Designing a minibinder for a gammaproteobacterial HTH domain

Our target is a DNA-binding helix-turn-helix (HTH) domain-containing protein from Gammaproteobacteria.

Target sequence: MASPERQALLDALVRHRWQPGPAAQALGISRATLYRRVKQHGIEMPRAKREPACSSHGGNHGPAGSP

Starting minibinder: SSEPIAEADLAINVAEDIIKDAEQGSNEEALKKEAKEVIEIIIELLQKNYDDEEVKKIIEEKKKLLDGNYDDIIKALKVLLEILKELLEKLAAQ

Here is the predicted structure of the unmutated complex.
């Protein structure tokens, strides 16, 4: 079974288009901590390249982020 | 089989975010601490996956800068980031 922490990490990464800065900010942790937790839980980024932010909503921190 | 690629890709993006913040003049004390942690992450990845004598020499040189000032640490992060990008390209080309 996936742990609650693993699911929270994955949800934040997916929500923020696999951008570690925004994902770490949403989780209230440092980017280095995010990296280590992602590695600890065996989360792998999809091979798809990150898109430039020209047509997507460039989200900063939001108090109740919804997709 | 693609685990080193995924780890390198994430570490590259983390390092790029820190460097972007440094260029924008963000909090140097907090960025220095984060940069040191990310340098250690990148060094681990390079030591495990990049068997190159010049890279080993660069790693030893940059480890000495971890006790240095903010500018030296950000410069060290930039150098190590470029080497990690080289590793990612080599792994992806296999």
């Amino acid at each position: 079974m996936a742990s609650p922490e693993r699911q929270a990490l994955l949800d934040a990464l997916v929500r923020h288009r696999w951008q570690p800065g925004p994902a770490a900010q949403a989780l209230g942790i440092s980017r280095a901590t995010l990296y280590r937790r992602v590695k600890q839980h065996g989360i792998e980024m999809p091979r798809a390249k990150r898109e430039p932010a020209c047509s997507s909503h460039g989200g900063n921190h939001g108090p109740a982020g919804s997709p | 089989s693609s685990e080193p690629i995924a780890e390198a890709d994430l570490a590259i993006n983390v390092a790029e975010d820190i460097i972007k913040d440094a260029e924008q003049g963000s909090n140097e004390e907090a960025l220095k601490k984060e940069a040191k942690e990310v340098i250690e992450i990148i060094i681990e990845l390079l030591q495990k996956n990049y068997d190159d004598e010049e890279v080993k020499k660069i790693i030893e040189e940059k480890k000495k800068l971890l006790d240095g000032n903010y500018d030296d640490i950000i410069k060290a992060l930039k150098v190590l980031l470029e080497i990690l990008k080289e590793l990612l390209e080599k792994l992806a080309a296999q």

Every structure and outcome here comes from a prediction model's picture of the interface, and none from a laboratory measurement.

We begin with Ala11 to Val, on the binder's first helix, where the alanine rests against the target's Tyr35. Predicted binding is much weaker than for the starting design, which remains our template, the best design so far. The model can no longer place the binder with confidence. A methyl group probably fits against the tyrosine ring where a branched side chain has no room.

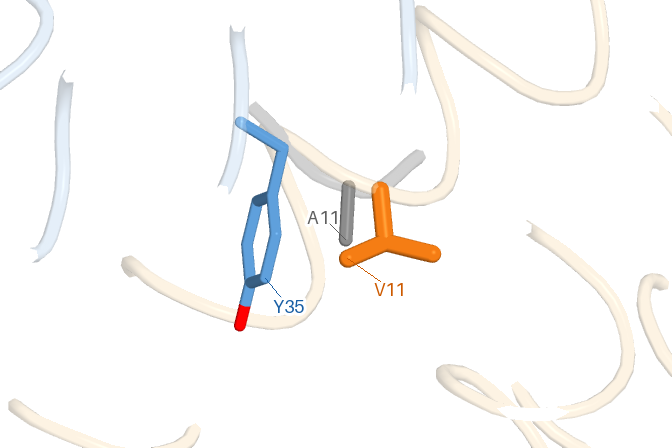
Ala11 to Val beside the target's Tyr35, with the old side chain in gray, the new one in orange and target residues in blue. Throughout, dashed lines are the polar contacts of just the one model drawn; the description keeps to bonds found in a majority of the models.

The next design pairs Ala6 to Arg with Glu40 to Ala. Ala6, on the first helix, touches the target's Glu44, while Glu40, on the second, has no lasting partner. Predicted binding is essentially unchanged, so we keep the template. Arg6 lies against the same glutamate without forming a salt bridge, and Ala40 stays out of contact. Both edits could be neutral, or they could cancel.

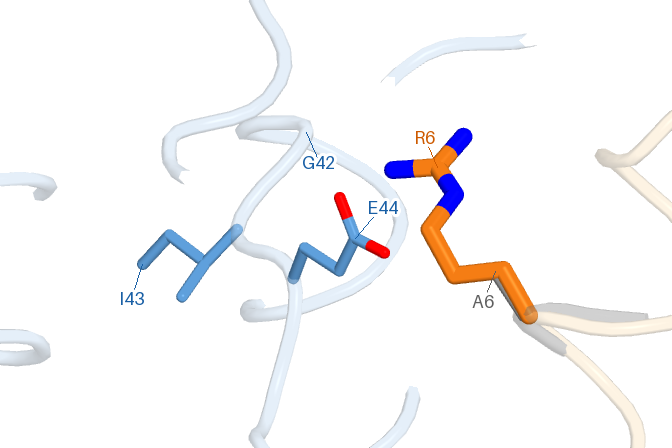
Ala6 to Arg near the target's Gly42, Ile43 and Glu44, with the old binder laid onto the new pose.

Now take Ala11 to Glu together with Ile18 to Asp, replacing first-helix residues that touch the target's Tyr35 and Arg31, respectively. The pair is expected to hurt badly, and no reliable pose emerges. An acid near arginine sounds attractive, but both edits put charge where nonpolar groups sat, and either could be responsible.

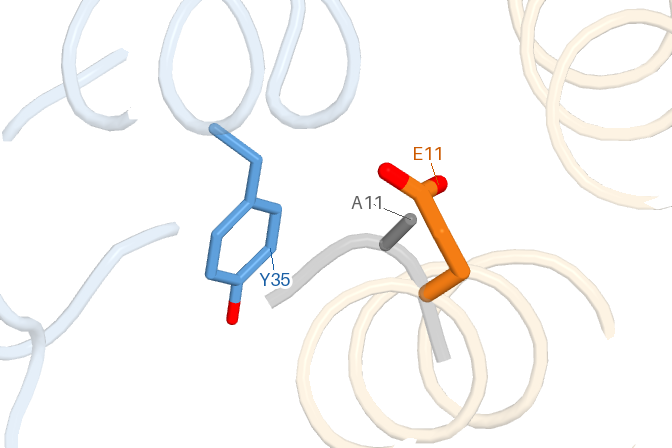
Ala11 to Glu beside the target's Tyr35.

Val14 to Ile changes a first-helix residue that sits against the target's Pro20 and Arg31. This edit is expected to help, and the design becomes the template. Isoleucine keeps both partners, and its extra carbon probably fills the space between them better. Elsewhere, the binder's Glu7 and Leu10 reach the target's Tyr35 and Met45, respectively, although its Asp17 loses a hydrogen bond to the backbone of the target's Gly21.

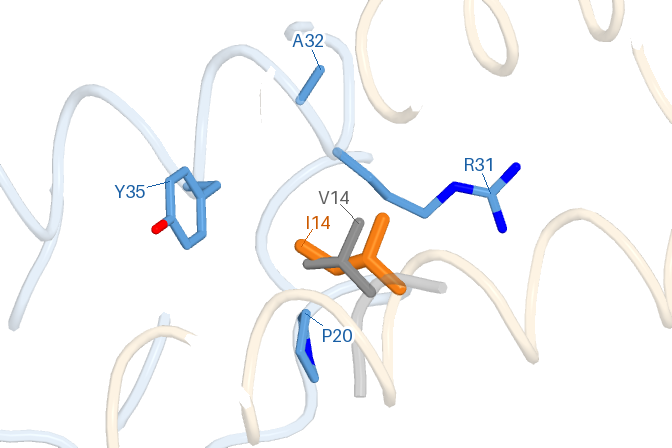
Val14 to Ile among the target's Pro20, Arg31, Ala32 and Tyr35.

On the second helix, Ile41 to Val shortens a side chain that spans the target's Ala32, Tyr35 and Arg36. Predicted binding is far weaker. Valine holds on to the tyrosine alone, which suggests that this patch needs isoleucine's reach.

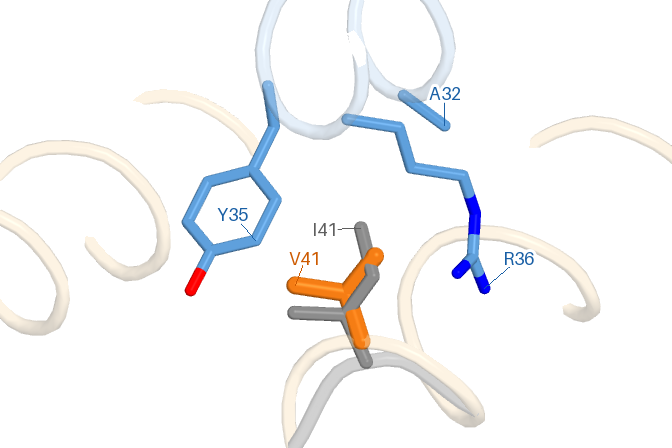
Ile41 to Val opposite the target's Ala32, Tyr35 and Arg36.

Ser2 to Trp sits at the start of the first helix, where serine makes no consistent contact. The edit is expected to hurt. Tryptophan only grazes the target's Gly42 and Glu44, so its large ring seems to gain little, though the contacts do not explain the loss.

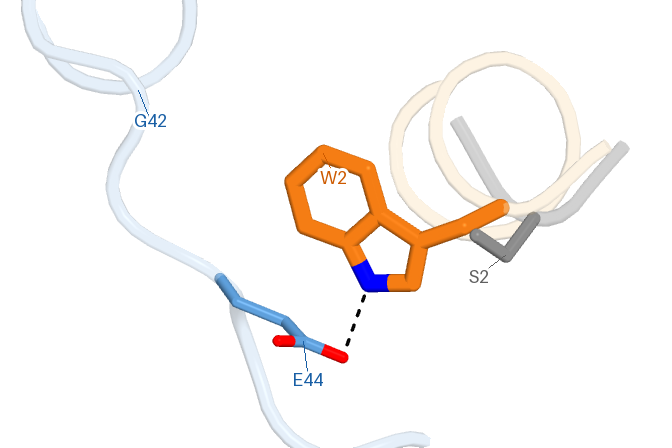
Ser2 to Trp near the target's Gly42 and Glu44, with the old binder laid onto the new pose.

With Ile41 to Asn, a polar side chain takes over from the isoleucine lying across the target's Ala32, Tyr35 and Arg36. We get much weaker predicted binding. Only the tyrosine contact survives, despite a new salt bridge nearby between the binder's Glu37 and the target's Arg36. A short amide is probably a poor cover for this surface.

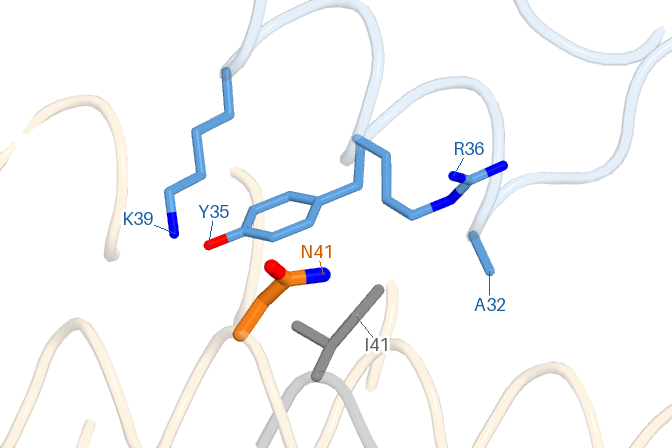
Ile41 to Asn with the target's Ala32, Tyr35, Arg36 and Lys39.

Ile41 to Phe offers those three target residues an aromatic ring. It is expected to hurt a great deal. Yet phenylalanine touches all three, and the binder's Asp9 gains a salt bridge to the target's Arg47, while its Glu7 loses the target's Tyr35. The contacts alone do not account for so large a drop. Perhaps the site needs isoleucine's shape as well as its hydrophobicity.

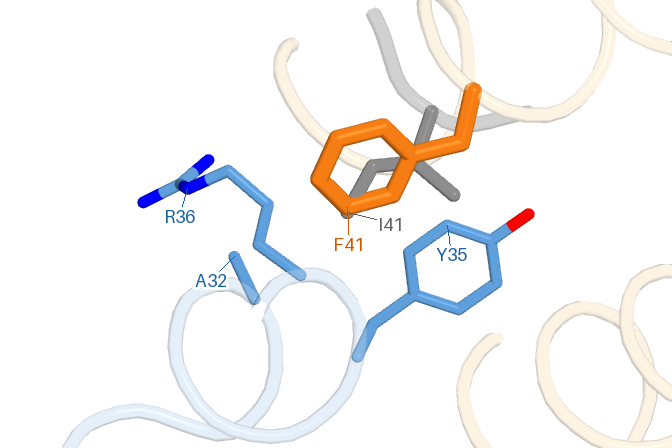
Ile41 to Phe against the target's Ala32, Tyr35 and Arg36.

Next come Ala6 to Asn and Leu45 to Met. In this template Ala6 has no regular partner, and Leu45, on the second helix, just brushes the target's Tyr35. Predicted binding is considerably weaker. Asn6 meets the target's Glu44 and hydrogen bonds to its Met45 backbone, and the binder's new methionine settles against the tyrosine. However, the binder's Glu34 loses a hydrogen bond to the target's Arg31 backbone. The binder may have shifted, and we cannot say through which edit.

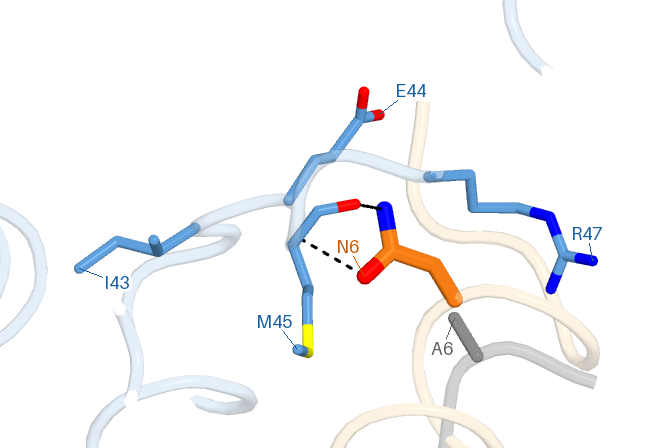
Ala6 to Asn beside the target's Ile43, Glu44, Met45 and Arg47.

The binder has its own Glu44, on the second helix, forming a salt bridge with the target's Arg36. With Glu44 to Ile, predicted binding stays about level, and the template stands. Isoleucine makes no stable contact, so the bridge appears dispensable, as exposed charge pairs often are.

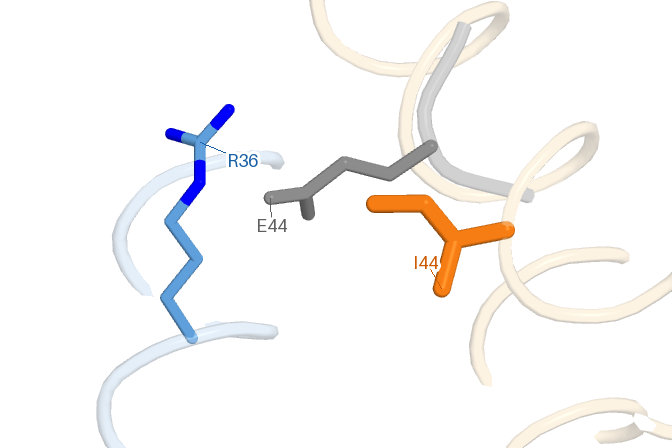
The binder's Glu44 to Ile near the target's Arg36.

Glu34 to Tyr replaces a second-helix residue that touches the target's Ser30 and holds its Arg31 through both a salt bridge and a backbone hydrogen bond. The edit is expected to hurt severely, and the binder's placement becomes uncertain. Tyrosine is bulky and uncharged, so it probably cannot reproduce that double grip.

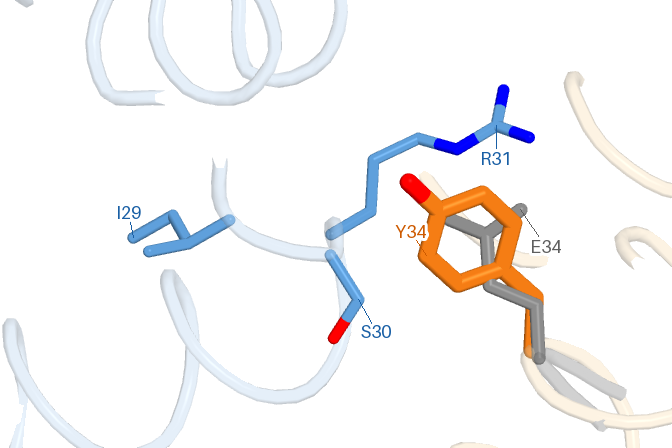
Glu34 to Tyr near the target's Ile29, Ser30 and Arg31, with the variant laid onto the earlier pose.

Back on the first helix, Glu7 to Tyr alters a residue lying along the target's Tyr35 and Lys39. Predicted binding is weaker. The ring keeps both contacts and adds the target's Val38, but the binder's Glu34 loses its backbone hydrogen bond to the target's Arg31. Giving up a negative charge beside lysine may cost more than the added packing returns.

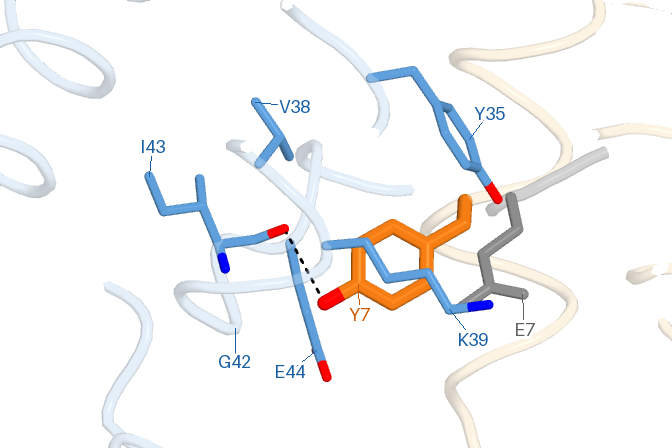
Glu7 to Tyr with the target's Tyr35, Val38, Lys39, Gly42, Ile43 and Glu44.

Consider Ala11 to Leu with Glu34 to Trp. The alanine faces the target's Tyr35, and the glutamate engages its Ser30 and Arg31. Together they are expected to hurt greatly, and the model finds no convincing arrangement. Both positions have already resisted a larger residue, so either edit might be enough.

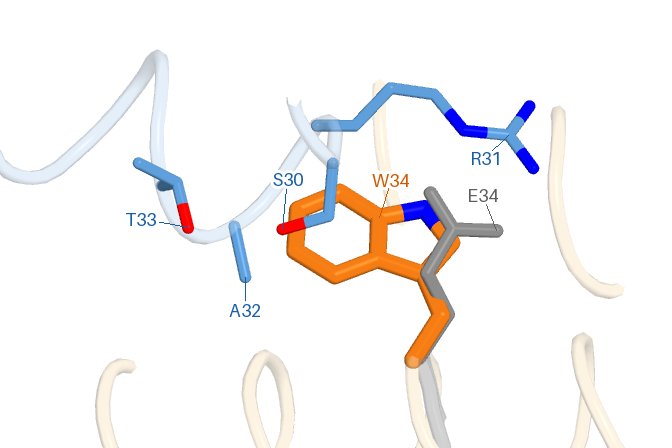
Glu34 to Trp near the target's Ser30, Arg31, Ala32 and Thr33, with the variant laid onto the earlier pose.

Now we make Ala6 to Arg alone, at a position with no firm contact in this template. Predicted binding is stronger, and we carry the edit forward. Arginine hydrogen bonds to the backbone of the target's Met45, and the binder's Ile12 gains contact with the target's Arg50. The long side chain plausibly helps secure this target loop. Its earlier, neutral appearance involved a second edit and a different template, and either might explain the difference.

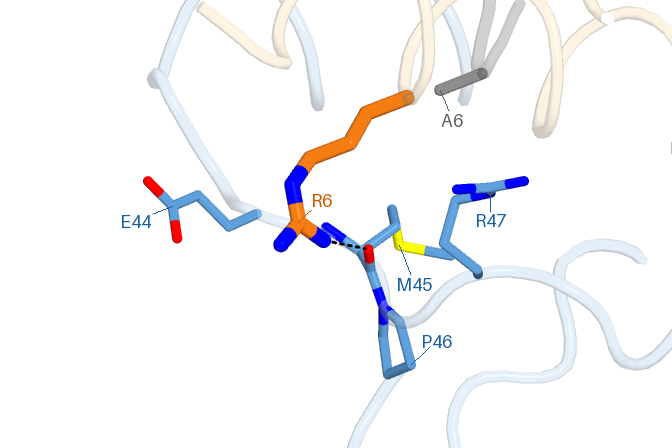
Ala6 to Arg beside the target's Glu44, Met45, Pro46 and Arg47.

Ala11 to Thr and Ile18 to Phe arrive together, with the alanine against the target's Tyr35 and the isoleucine only skimming its Arg31. The result is far weaker predicted binding. Phe18 lies against the arginine, and the binder's Asp17 gains a salt bridge to it, but Thr11 hardly reaches the tyrosine. The binder's Glu7, Asp9 and Leu10 each lose a contact. Threonine branches like valine, which makes it a suspect, although this design cannot separate the edits.

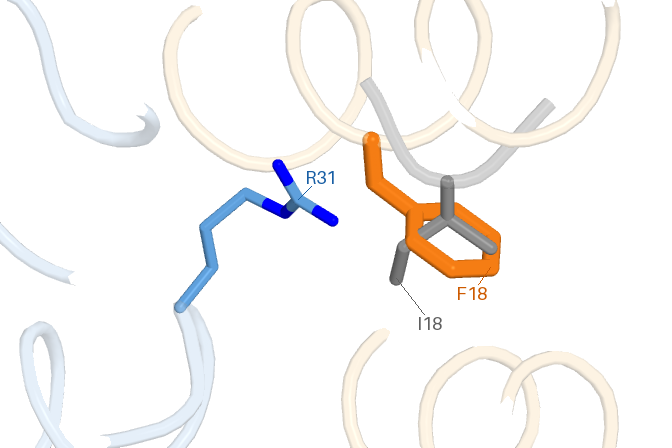
Ile18 to Phe beside the target's Arg31.

The following design combines Asp17 to Glu with Asp67 to Gly. Asp17, on the first helix, has only faint contact with the target's Gly21 and Arg31, and Asp67, on the third, has no persistent contact. The pair is expected to help, and both edits enter the template. Glu17 rests on the target's Pro20 and Arg31, hydrogen bonds to its Gly21 backbone and forms a salt bridge with the arginine. Gly67 stays out of the interface. Glutamate's extra reach is the likely explanation, though neither edit is tested alone.

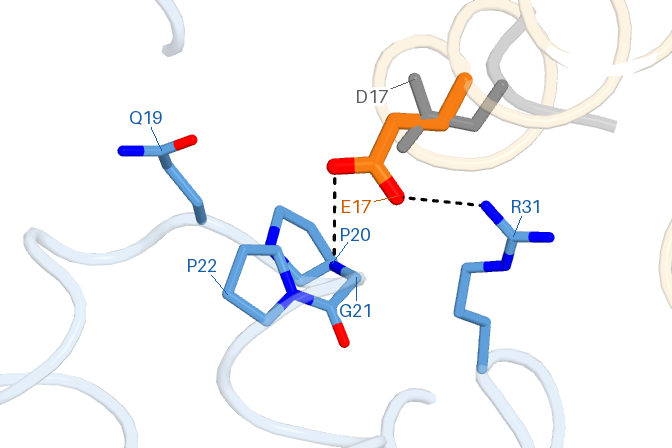
Asp17 to Glu among the target's Gln19, Pro20, Gly21, Pro22 and Arg31.

We turn to Leu10 to Glu with Leu31 to Asn. Leu10, on the first helix, nestles among the target's Pro20, Tyr35, Val38 and Met45, while Leu31, on the second, scarcely meets its Arg31. Predicted binding is much weaker. Asn31 hydrogen bonds to that arginine and Glu10 to the methionine's backbone, but Glu10 loses the proline and valine. Placing a charge in a hydrophobic pocket is probably costly, though the other edit may contribute.

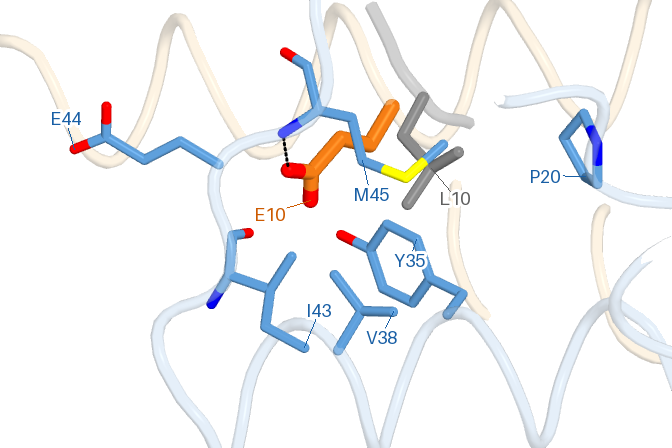
Leu10 to Glu with the target's Pro20, Tyr35, Val38, Ile43, Glu44 and Met45.

Ala11 to Tyr puts a ring where the methyl group meets the target's Tyr35. This is expected to hurt heavily, and no dependable pose remains. Two tyrosines can stack, but there seems to be no space for that here.

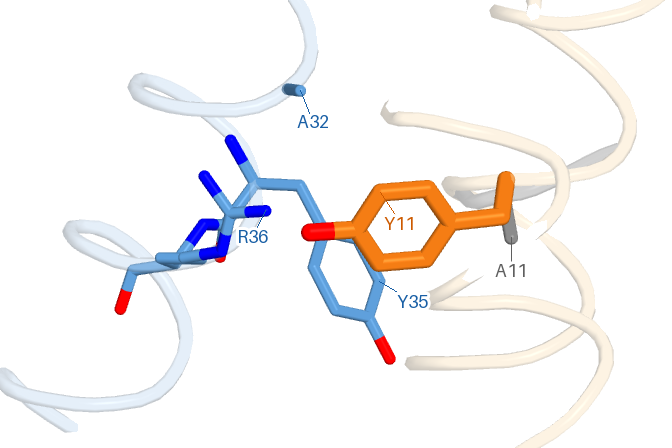
Ala11 to Tyr near the target's Ala32, Tyr35 and Arg36, with the variant laid onto the earlier pose.

Leu10 to Phe enlarges the residue enclosed by the target's Pro20, Tyr35, Val38 and Met45. Predicted binding comes out weaker. The ring trades the target's Val38 for its Leu34, and the binder's Asp9 and Ile12 lose contacts with the target's Arg50. Phenylalanine suits the pocket's chemistry, but its bulk may disturb the neighboring loop.

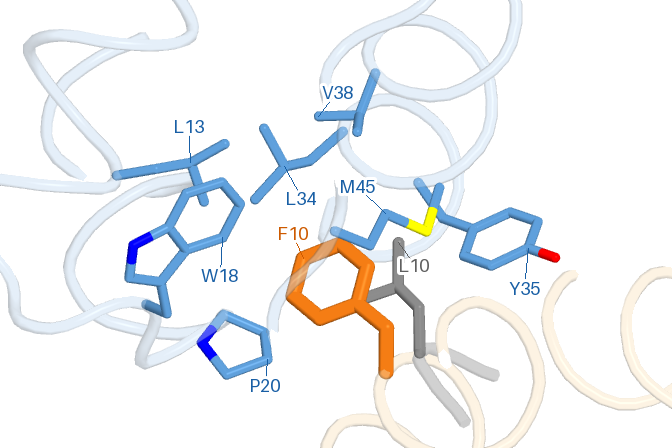
Leu10 to Phe among the target's Leu13, Trp18, Pro20, Leu34, Tyr35, Val38 and Met45.

The best design overall therefore carries Val14 to Ile, Ala6 to Arg, Asp17 to Glu and Asp67 to Gly. Its interface is modelled with confidence, and its predicted binding is far stronger than at the start.

Final sequence: SSEPIREADLAINIAEEIIKDAEQGSNEEALKKEAKEVIEIIIELLQKNYDDEEVKKIIEEKKKLLGGNYDDIIKALKVLLEILKELLEKLAAQ

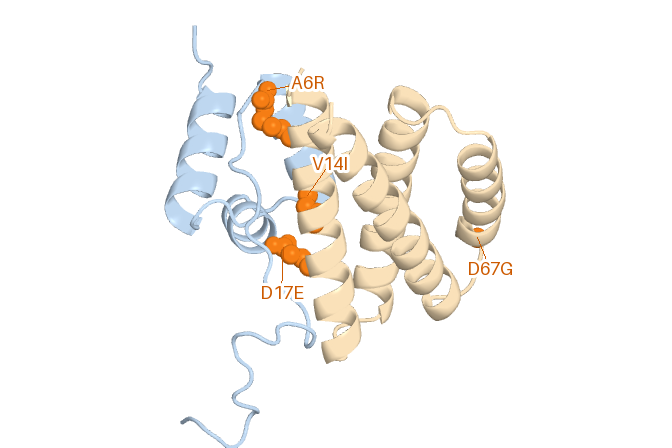
The final complex, with the target in pale blue, the binder in pale orange and side chains that differ from the start as orange spheres.

So what does this target want? The predictions favor a closely fitted nonpolar core on the binder: leucine at 10 in the pocket by the target's Val38 and Met45, alanine at 11 against its Tyr35, isoleucine at 14 between its Pro20 and Arg31, and isoleucine at 41 over its Ala32 and Tyr35.

Around that core, they favor acids facing the target's basic residues. In the final model, the binder's Glu17, Asp21 and Glu34 surround the target's Arg31, its Glu7 pairs with the target's Lys39, and its Asp9 and Glu16 engage the loop bearing the target's Arg47 and Arg50. Arginine at binder position 6 suits the start of that loop, while the binder's Glu44 appears replaceable.

The predictions argue against anything larger than alanine at binder position 11, against shorter, polar or aromatic replacements at 41, and against aromatic rings at 2, 7, 10 and 34. Here a modest extension that keeps the existing chemistry tends to fare better than added bulk, even when the bulk touches more of the target.